The starting design was a helical minibinder of 93 residues, modelled with its third and fourth helices lying against a DUF1214 domain-containing protein from Nocardia. All structures and binding effects described here were computed, not measured.

Target sequence: MRSSEDGEVPRTEGTAPELQYPNETGYYYRALVHPPKPVWVRLDGILIRDPGMPRHINGAGLDMRGERPGTLTHWVPTLDGDWLGRVNFSIPYADGRPPLQLTDQLVPAYALRPRSGRGR

Starting binder: MKPIYEILDYIEKELKEIFKNNKEGQKIYKEYMKKIRKYVKELKKLGVTKRAQSVLVIFRFLLDDLSEEEILKDLEGAAKDVEAILEEAKANQ

Modelled complex:
């Protein structure tokens, strides 16, 4: 039971996501992104390969090329001063089975860009 | 490198629309954008753009949620953050 001195009891019962970060450095950094915003997730920002290395094709593997549509729900700071986005998205398998569904994944902020309804 | 200039262009295009009827705001945001582009050019020469790009991406996402006054305040903050990143990068060269 919340105490009477808390006064805001209804809002703490499932109203806010568990990853709210009340960071105070300027107005442009906000932990919660509400409503969730559409993004493109650059997969080469998640898995960084050595340049020039030959490919060893695995037909059952994840297709990590290009960008995937996703939904951004939070900005998450790191200890060392970088930023991550908390994103829901999926990655296709090369063999055509259902895509790998990913929830609450931490993606570097620099691997994200806004996604509009025009597919851009 | 290329994405950081793309995000700067997206930001400035949005600011131009937001402040189209606010000449005082136009003068202020253009001055901050000029500073940011100068800092980014230096960061690009040093090959260390990712942290600054993250600052700018986050700022771009905030534009839809802020008043004109809040935008200018946050843009000043973003410029200070990019400047601080540049100073740190220079110290580590």
């Amino acid at each position: 039971m919340r105490s009477s001195e808390d006064g805001e009891v209804p809002r703490t019962e499932g109203t806010a996501p568990e990853l709210q970060y009340p960071n105070e450095t300027g107005y442009y950094y906000r932990a919660l992104v509400h409503p969730p915003k559409p993004v493109w997730v650059r997969l080469d920002g998640i898995l960084i390969r050595d340049p020039g290395m030959p490919r060893h094709i695995n037909g059952a593997g994840l297709d990590m090329r290009g960008e995937r549509p996703g939904t951004l729900t939070h900005w998450v700071p790191t200890l060392d001063g970088d930023w991550l986005g908390r994103v829901n998205f999926s990655i296709p398998y090369a063999d055509g089975r259902p895509p790998l569904q990913l929830t609450d994944q931490l993606v570097p902020a620099y691997a994200l860009r806004p996604r509009s309804g025009r597919g851009r | 490198m290329k994405p950081i200039y793309e995000i700067l262009d997206y930001i400035e295009k949005e600011l131009k629309e937001i402040f189209k009827n606010n000449k005082e705001g136009q003068k202020i945001y253009k001055e901050y954008m000029k500073k940011i582009r100068k800092y980014v050019k230096e960061l690009k020469k040093l090959g260390v753009t990712k942290r600054a790009q993250s600052v700018l991406v986050i700022f771009r996402f905030l534009l839809d949620d802020l008043s004109e006054e809040e935008i200018l305040k946050d843009l000043e903050g973003a410029a200070k953050d990019v400047e601080a990143i540049l100073e740190e990068a220079k110290a580590n060269q």

On binder helix 3, Lys50, Gln53 and Ser54 gathered around target Tyr110, while Ile58 and Phe61 rested on a largely nonpolar patch that included target Trp75. Binder Arg51 and Asp65 formed salt bridges with target Asp82 and Lys37, respectively. From helix 4, Asp74 touched target Tyr27, and Asp81 hydrogen-bonded to target Tyr28 and Tyr29.

As a result of Ser54→Asn in binder helix 3, predicted affinity decreased. The serine had hydrogen-bonded to the backbone of target Tyr110. A longer amide may have fitted that spacing poorly, but the mutant could not be placed reliably. The starting design remained the current lead.

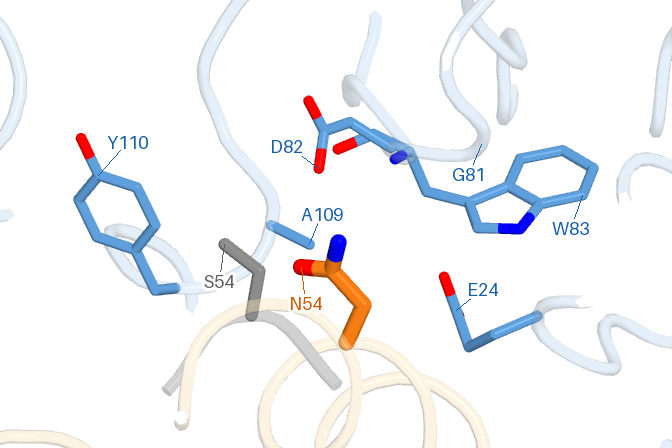
Ser54→Asn is shown with the old side chain in gray, the new one in orange and target residues, including Asp82, Trp83 and Tyr110, in blue. These views use one predicted model apiece and draw its polar contacts as dashes; some don't hold up in repeat predictions, and the text doesn't count them.

In the Glu88→Lys mutant, the binder's modelled hold on the target was stronger. This helix 4 glutamate had lacked a steady partner, whereas lysine formed a salt bridge with target Glu24, plausibly turning repulsion into attraction. The binder also shifted, bringing its Arg51 to the same glutamate and its Tyr10 to target Arg113. This mutant became the current lead.

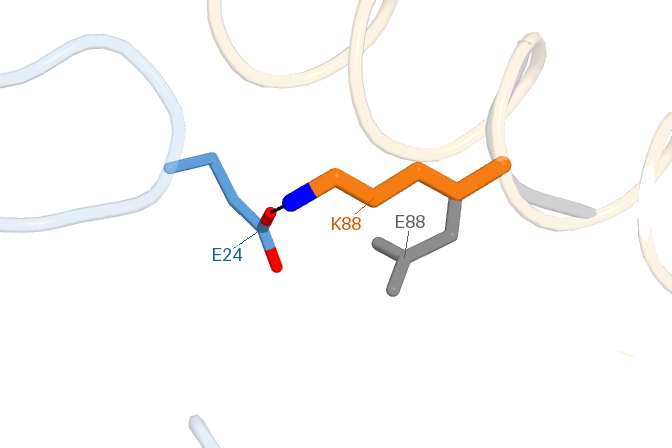
Glu88→Lys is shown beside target Glu24, with the old binder laid onto the new pose.

Lys50→Thr was made in helix 3, and the predicted outcome was a decline in binding. Both side chains touched target Tyr110, though the short, branched threonine may have covered the ring less well. Binder Tyr10 also stopped resting against target Arg113. The change was dropped.

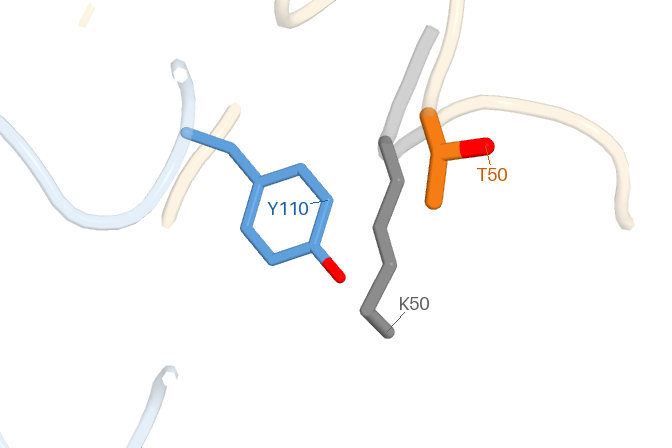
Lys50→Thr is shown beside target Tyr110.

Lys50→His was examined next, and computed binding was diminished. Histidine also met target Tyr110, and binder Asp81 gained a hydrogen bond to target Asn23, so the contacts did not explain the decline. Lysine, whose length or charge may have mattered, was kept.

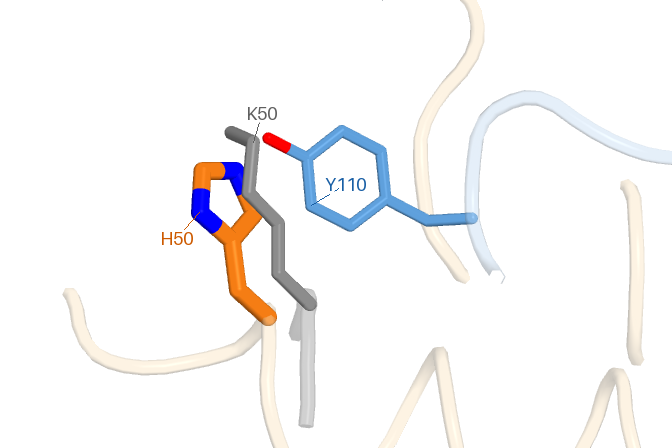
Lys50→His is shown with target Tyr110.

With Asp65→Thr in helix 3, expected affinity fell. Aspartate had paired with target Lys37, while the neutral threonine found no lasting contact. Loss of that salt bridge was the likely cost, and Asp65 stayed.

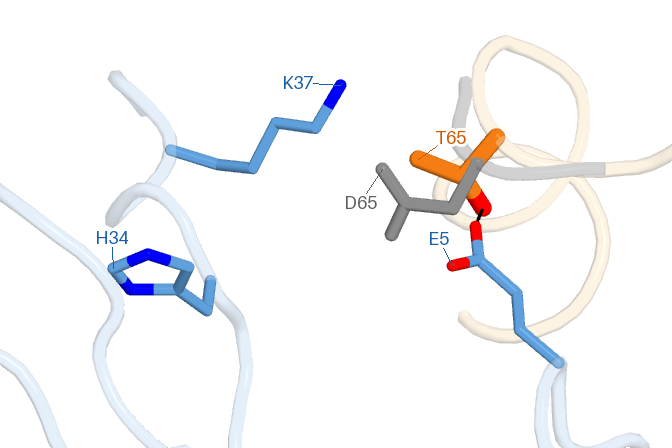
Asp65→Thr is shown near target Glu5, His34 and Lys37.

In the Asp81→Asn mutant, the predicted hold was weaker. In the current lead, this helix 4 carboxylate hydrogen-bonded to target Thr25 and Tyr29. Asparagine, similar in size but uncharged, kept neither bond, suggesting that the site preferred a charged acceptor. The binder also moved, and its Arg51 parted from target Glu24. The change was not kept.

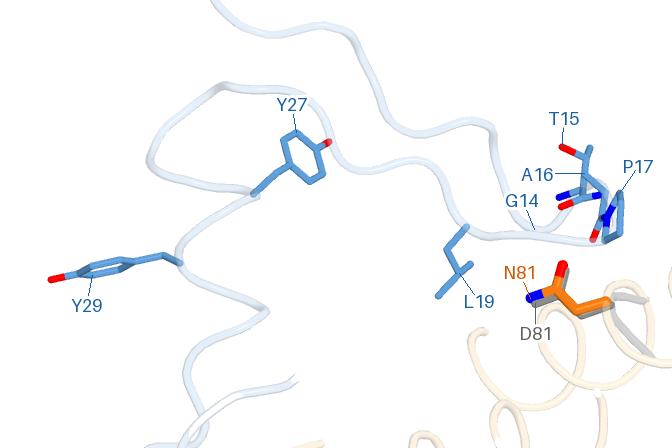
Asp81→Asn is shown with target residues including Leu19, Tyr27 and Tyr29.

The change Phe61→Tyr in helix 3 brought a decline in modelled binding. The ring stayed against target Lys37, Val39, Leu72, Trp75 and Pro114, lost Arg113 and gained a hydrogen bond to the Pro38 backbone. That bond perhaps failed to repay the cost of fitting a hydroxyl into a mostly nonpolar site. The current lead stood.

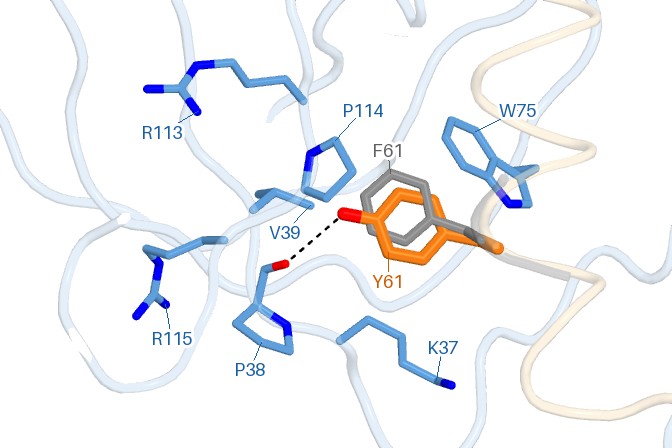
Phe61→Tyr is shown among target Lys37, Pro38, Val39, Trp75 and Pro114.

When Arg51→Ile was examined, predicted binding was reduced. From helix 3, arginine had formed salt bridges with target Glu24 and Asp82 and a hydrogen bond to the Asp80 backbone. Isoleucine merely leaned on target Gly81 and Asp82, probably leaving this acidic patch short of a countercharge. The pose shifted, and binder Tyr10 lost target Arg113 and Pro114. Arginine was retained.

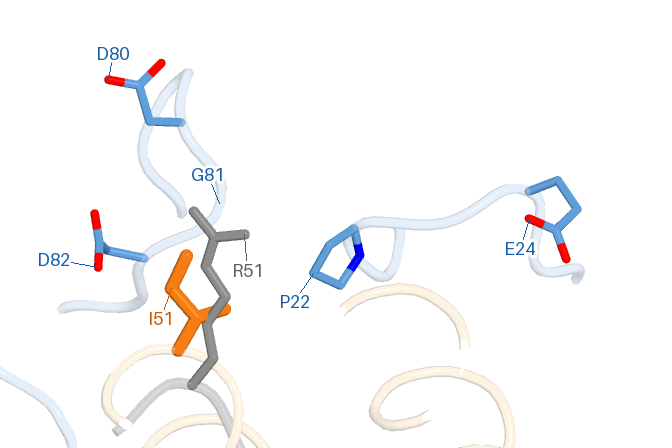
Arg51→Ile is shown with target Glu24, Asp80, Gly81 and Asp82.

As a result of Phe61→Leu, computed affinity increased. Leucine gave up target Leu72 and Arg113 but still nestled against Lys37, Val39, Trp75 and Pro114, and its backbone hydrogen-bonded to Lys37. Binder Asp81 also gained a bond to target Asn23. An aliphatic side chain may have settled here more easily than a rigid ring. The mutant, which also carried Lys88, became the current lead.

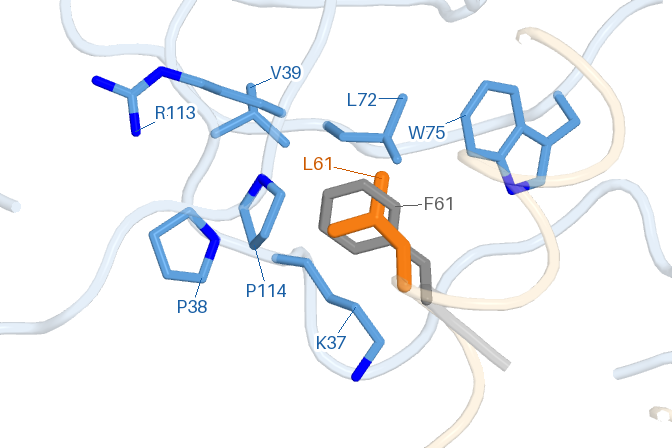
Phe61→Leu is shown among target Lys37, Val39, Leu72, Trp75, Arg113 and Pro114.

In the Asp65→Trp mutant, the predicted hold was far weaker. Tryptophan could not replace the salt bridge to target Lys37, and its bulk may have crowded the site, although no dependable pose emerged to confirm this. The change was discarded.

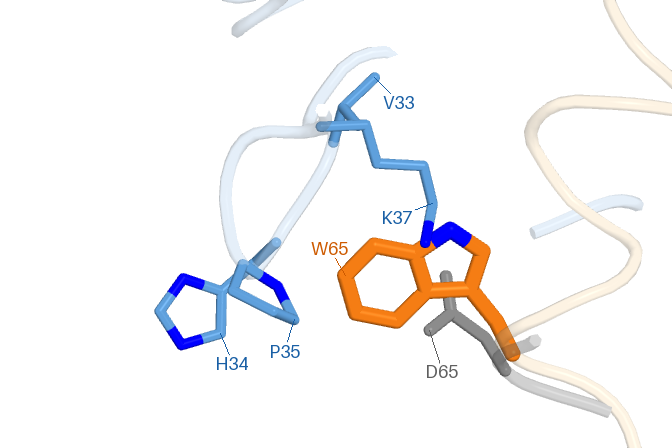
Asp65→Trp is laid onto the earlier design's pose, near target Val33, His34, Pro35 and Lys37.

Asp65→Phe was then made, and the outcome was a steep decline in computed binding. The mutant's placement was again uncertain. Like threonine, phenylalanine removed the charge facing target Lys37, but the larger fall with both aromatic residues suggested an added penalty for size. Aspartate remained.

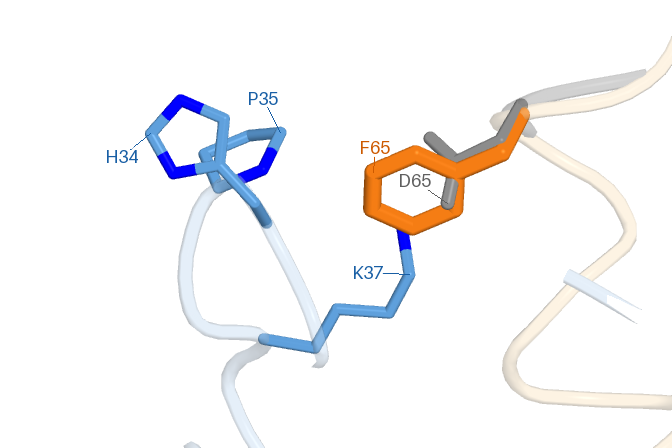
Asp65→Phe is laid onto the earlier design's pose, near target His34, Pro35 and Lys37.

Leu62→Trp was examined in helix 3, and it diminished modelled binding. Leucine had made no consistent contact, whereas tryptophan reached target Arg30, Val33, Lys37 and Trp75. The added contacts did not account for the result, though the large ring may have strained the fit. Leucine was kept.

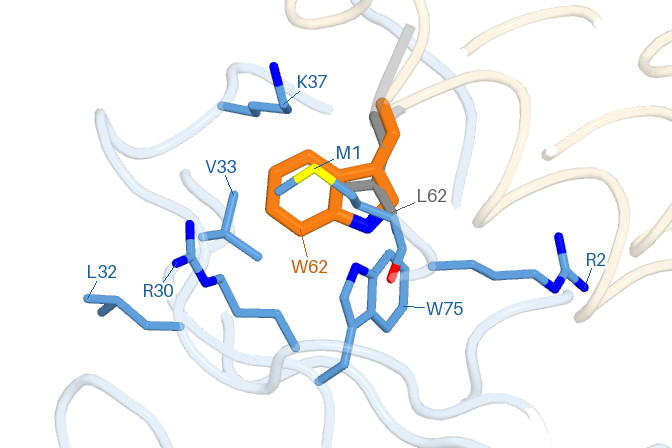
Leu62→Trp is shown with target Arg30, Val33, Lys37 and Trp75.

Following Arg60→Ala in helix 3, predicted affinity rose sharply. Alanine touched target Pro114 just as arginine had. Elsewhere, binder Pro3 met target Arg42, and binder Tyr10 let go of target Arg113. Removing a long, positive side chain near target arginines may have relieved crowding or repulsion. The change joined Leu61 and Lys88 in the current lead.

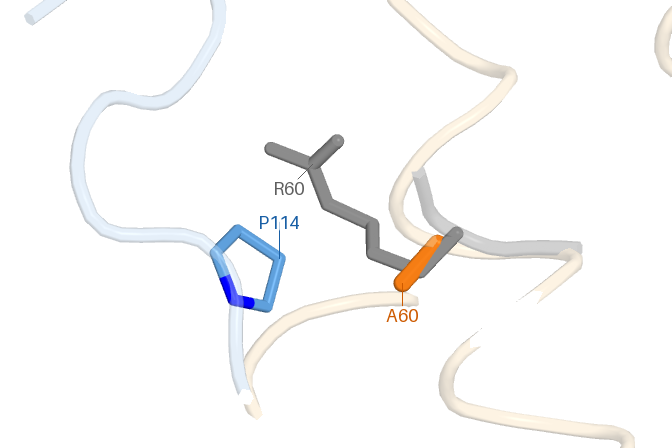
Arg60→Ala is shown beside target Pro114.

In the Ile18→Arg mutant, the modelled hold was essentially unchanged. The helix 1 isoleucine had lain against target Arg118, and arginine found no regular partner, so that contact seemed to contribute little. The change was not carried forward.

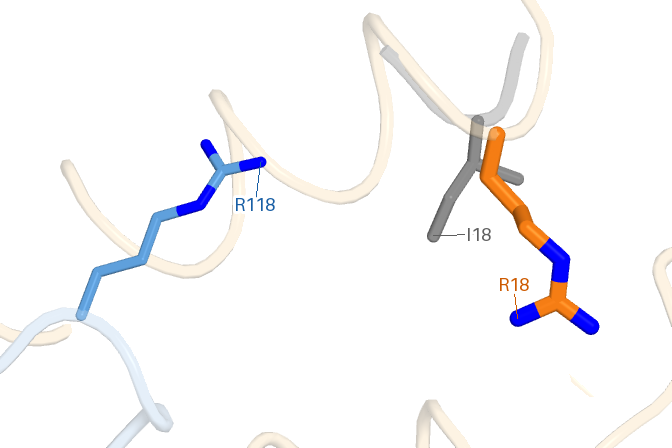
Ile18→Arg is shown near target Arg118.

Gly77→Asp was introduced in helix 4, with no appreciable change in predicted binding. Unlike glycine, aspartate reached target Tyr27, and binder Leu62 picked up target Arg2. Any benefit may have been offset by the cost of shielding a carboxylate from water. Glycine stayed.

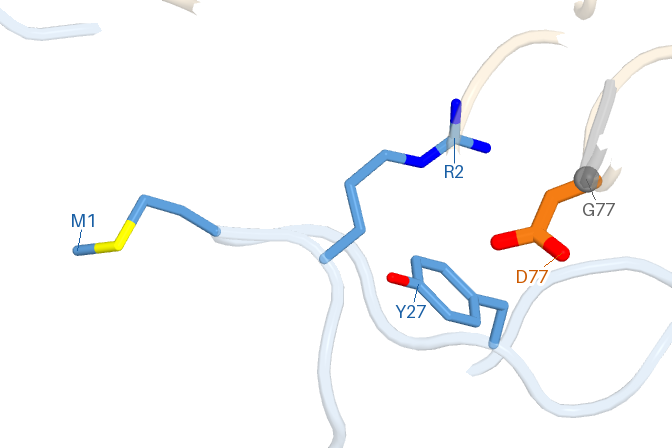
Gly77→Asp is shown with target Met1, Arg2 and Tyr27.

When Leu61→Met was examined, computed binding was largely unaffected. Methionine kept leucine's contacts, including the backbone hydrogen bond to target Lys37, and regained target Leu72 and Arg113. Aliphatic character therefore appeared to matter more than reach. The current lead kept leucine.

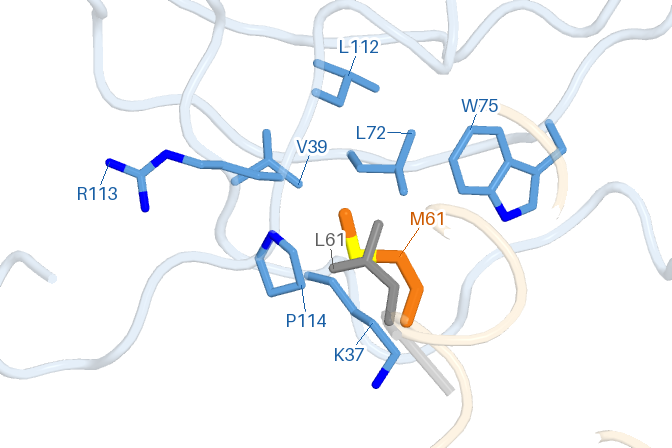
Leu61→Met is shown among target Lys37, Val39, Leu72, Trp75, Arg113 and Pro114.

The best design overall combined Arg60→Ala, Phe61→Leu and Glu88→Lys. Its interface was modelled with confidence, and it was predicted to bind far better than the start.

Final binder: MKPIYEILDYIEKELKEIFKNNKEGQKIYKEYMKKIRKYVKELKKLGVTKRAQSVLVIFALLLDDLSEEEILKDLEGAAKDVEAILEKAKANQ

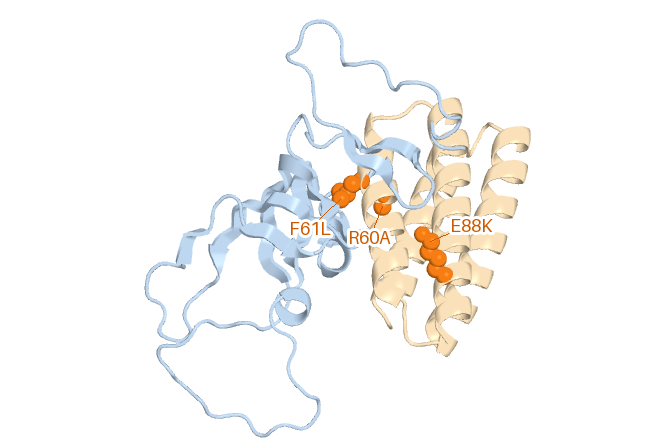
The whole final complex is shown with the target in pale blue, the binder in pale orange and the side chains changed by Arg60→Ala, Phe61→Leu and Glu88→Lys as orange spheres.

Against this target, the predictions favored a binder whose third helix offered a nonpolar center flanked by matched charges. At the center, Ile58 and an aliphatic residue at 61, leucine or methionine, covered the patch around target Trp75, and alanine at 60 fared far better than arginine beside target Pro114. Around it, the models preferred binder Arg51 facing target Asp82, Asp65 facing target Lys37, and Lys88 facing target Glu24. They also favored keeping binder Lys50 and Ser54 at target Tyr110, and the Asp81 carboxylate at target Asn23, Thr25 and Tyr29. Binder positions 18 and 77 tolerated the changes tried. The predictions argued against neutralizing the paired charges and against aromatic side chains at binder positions 61, 62 and especially 65.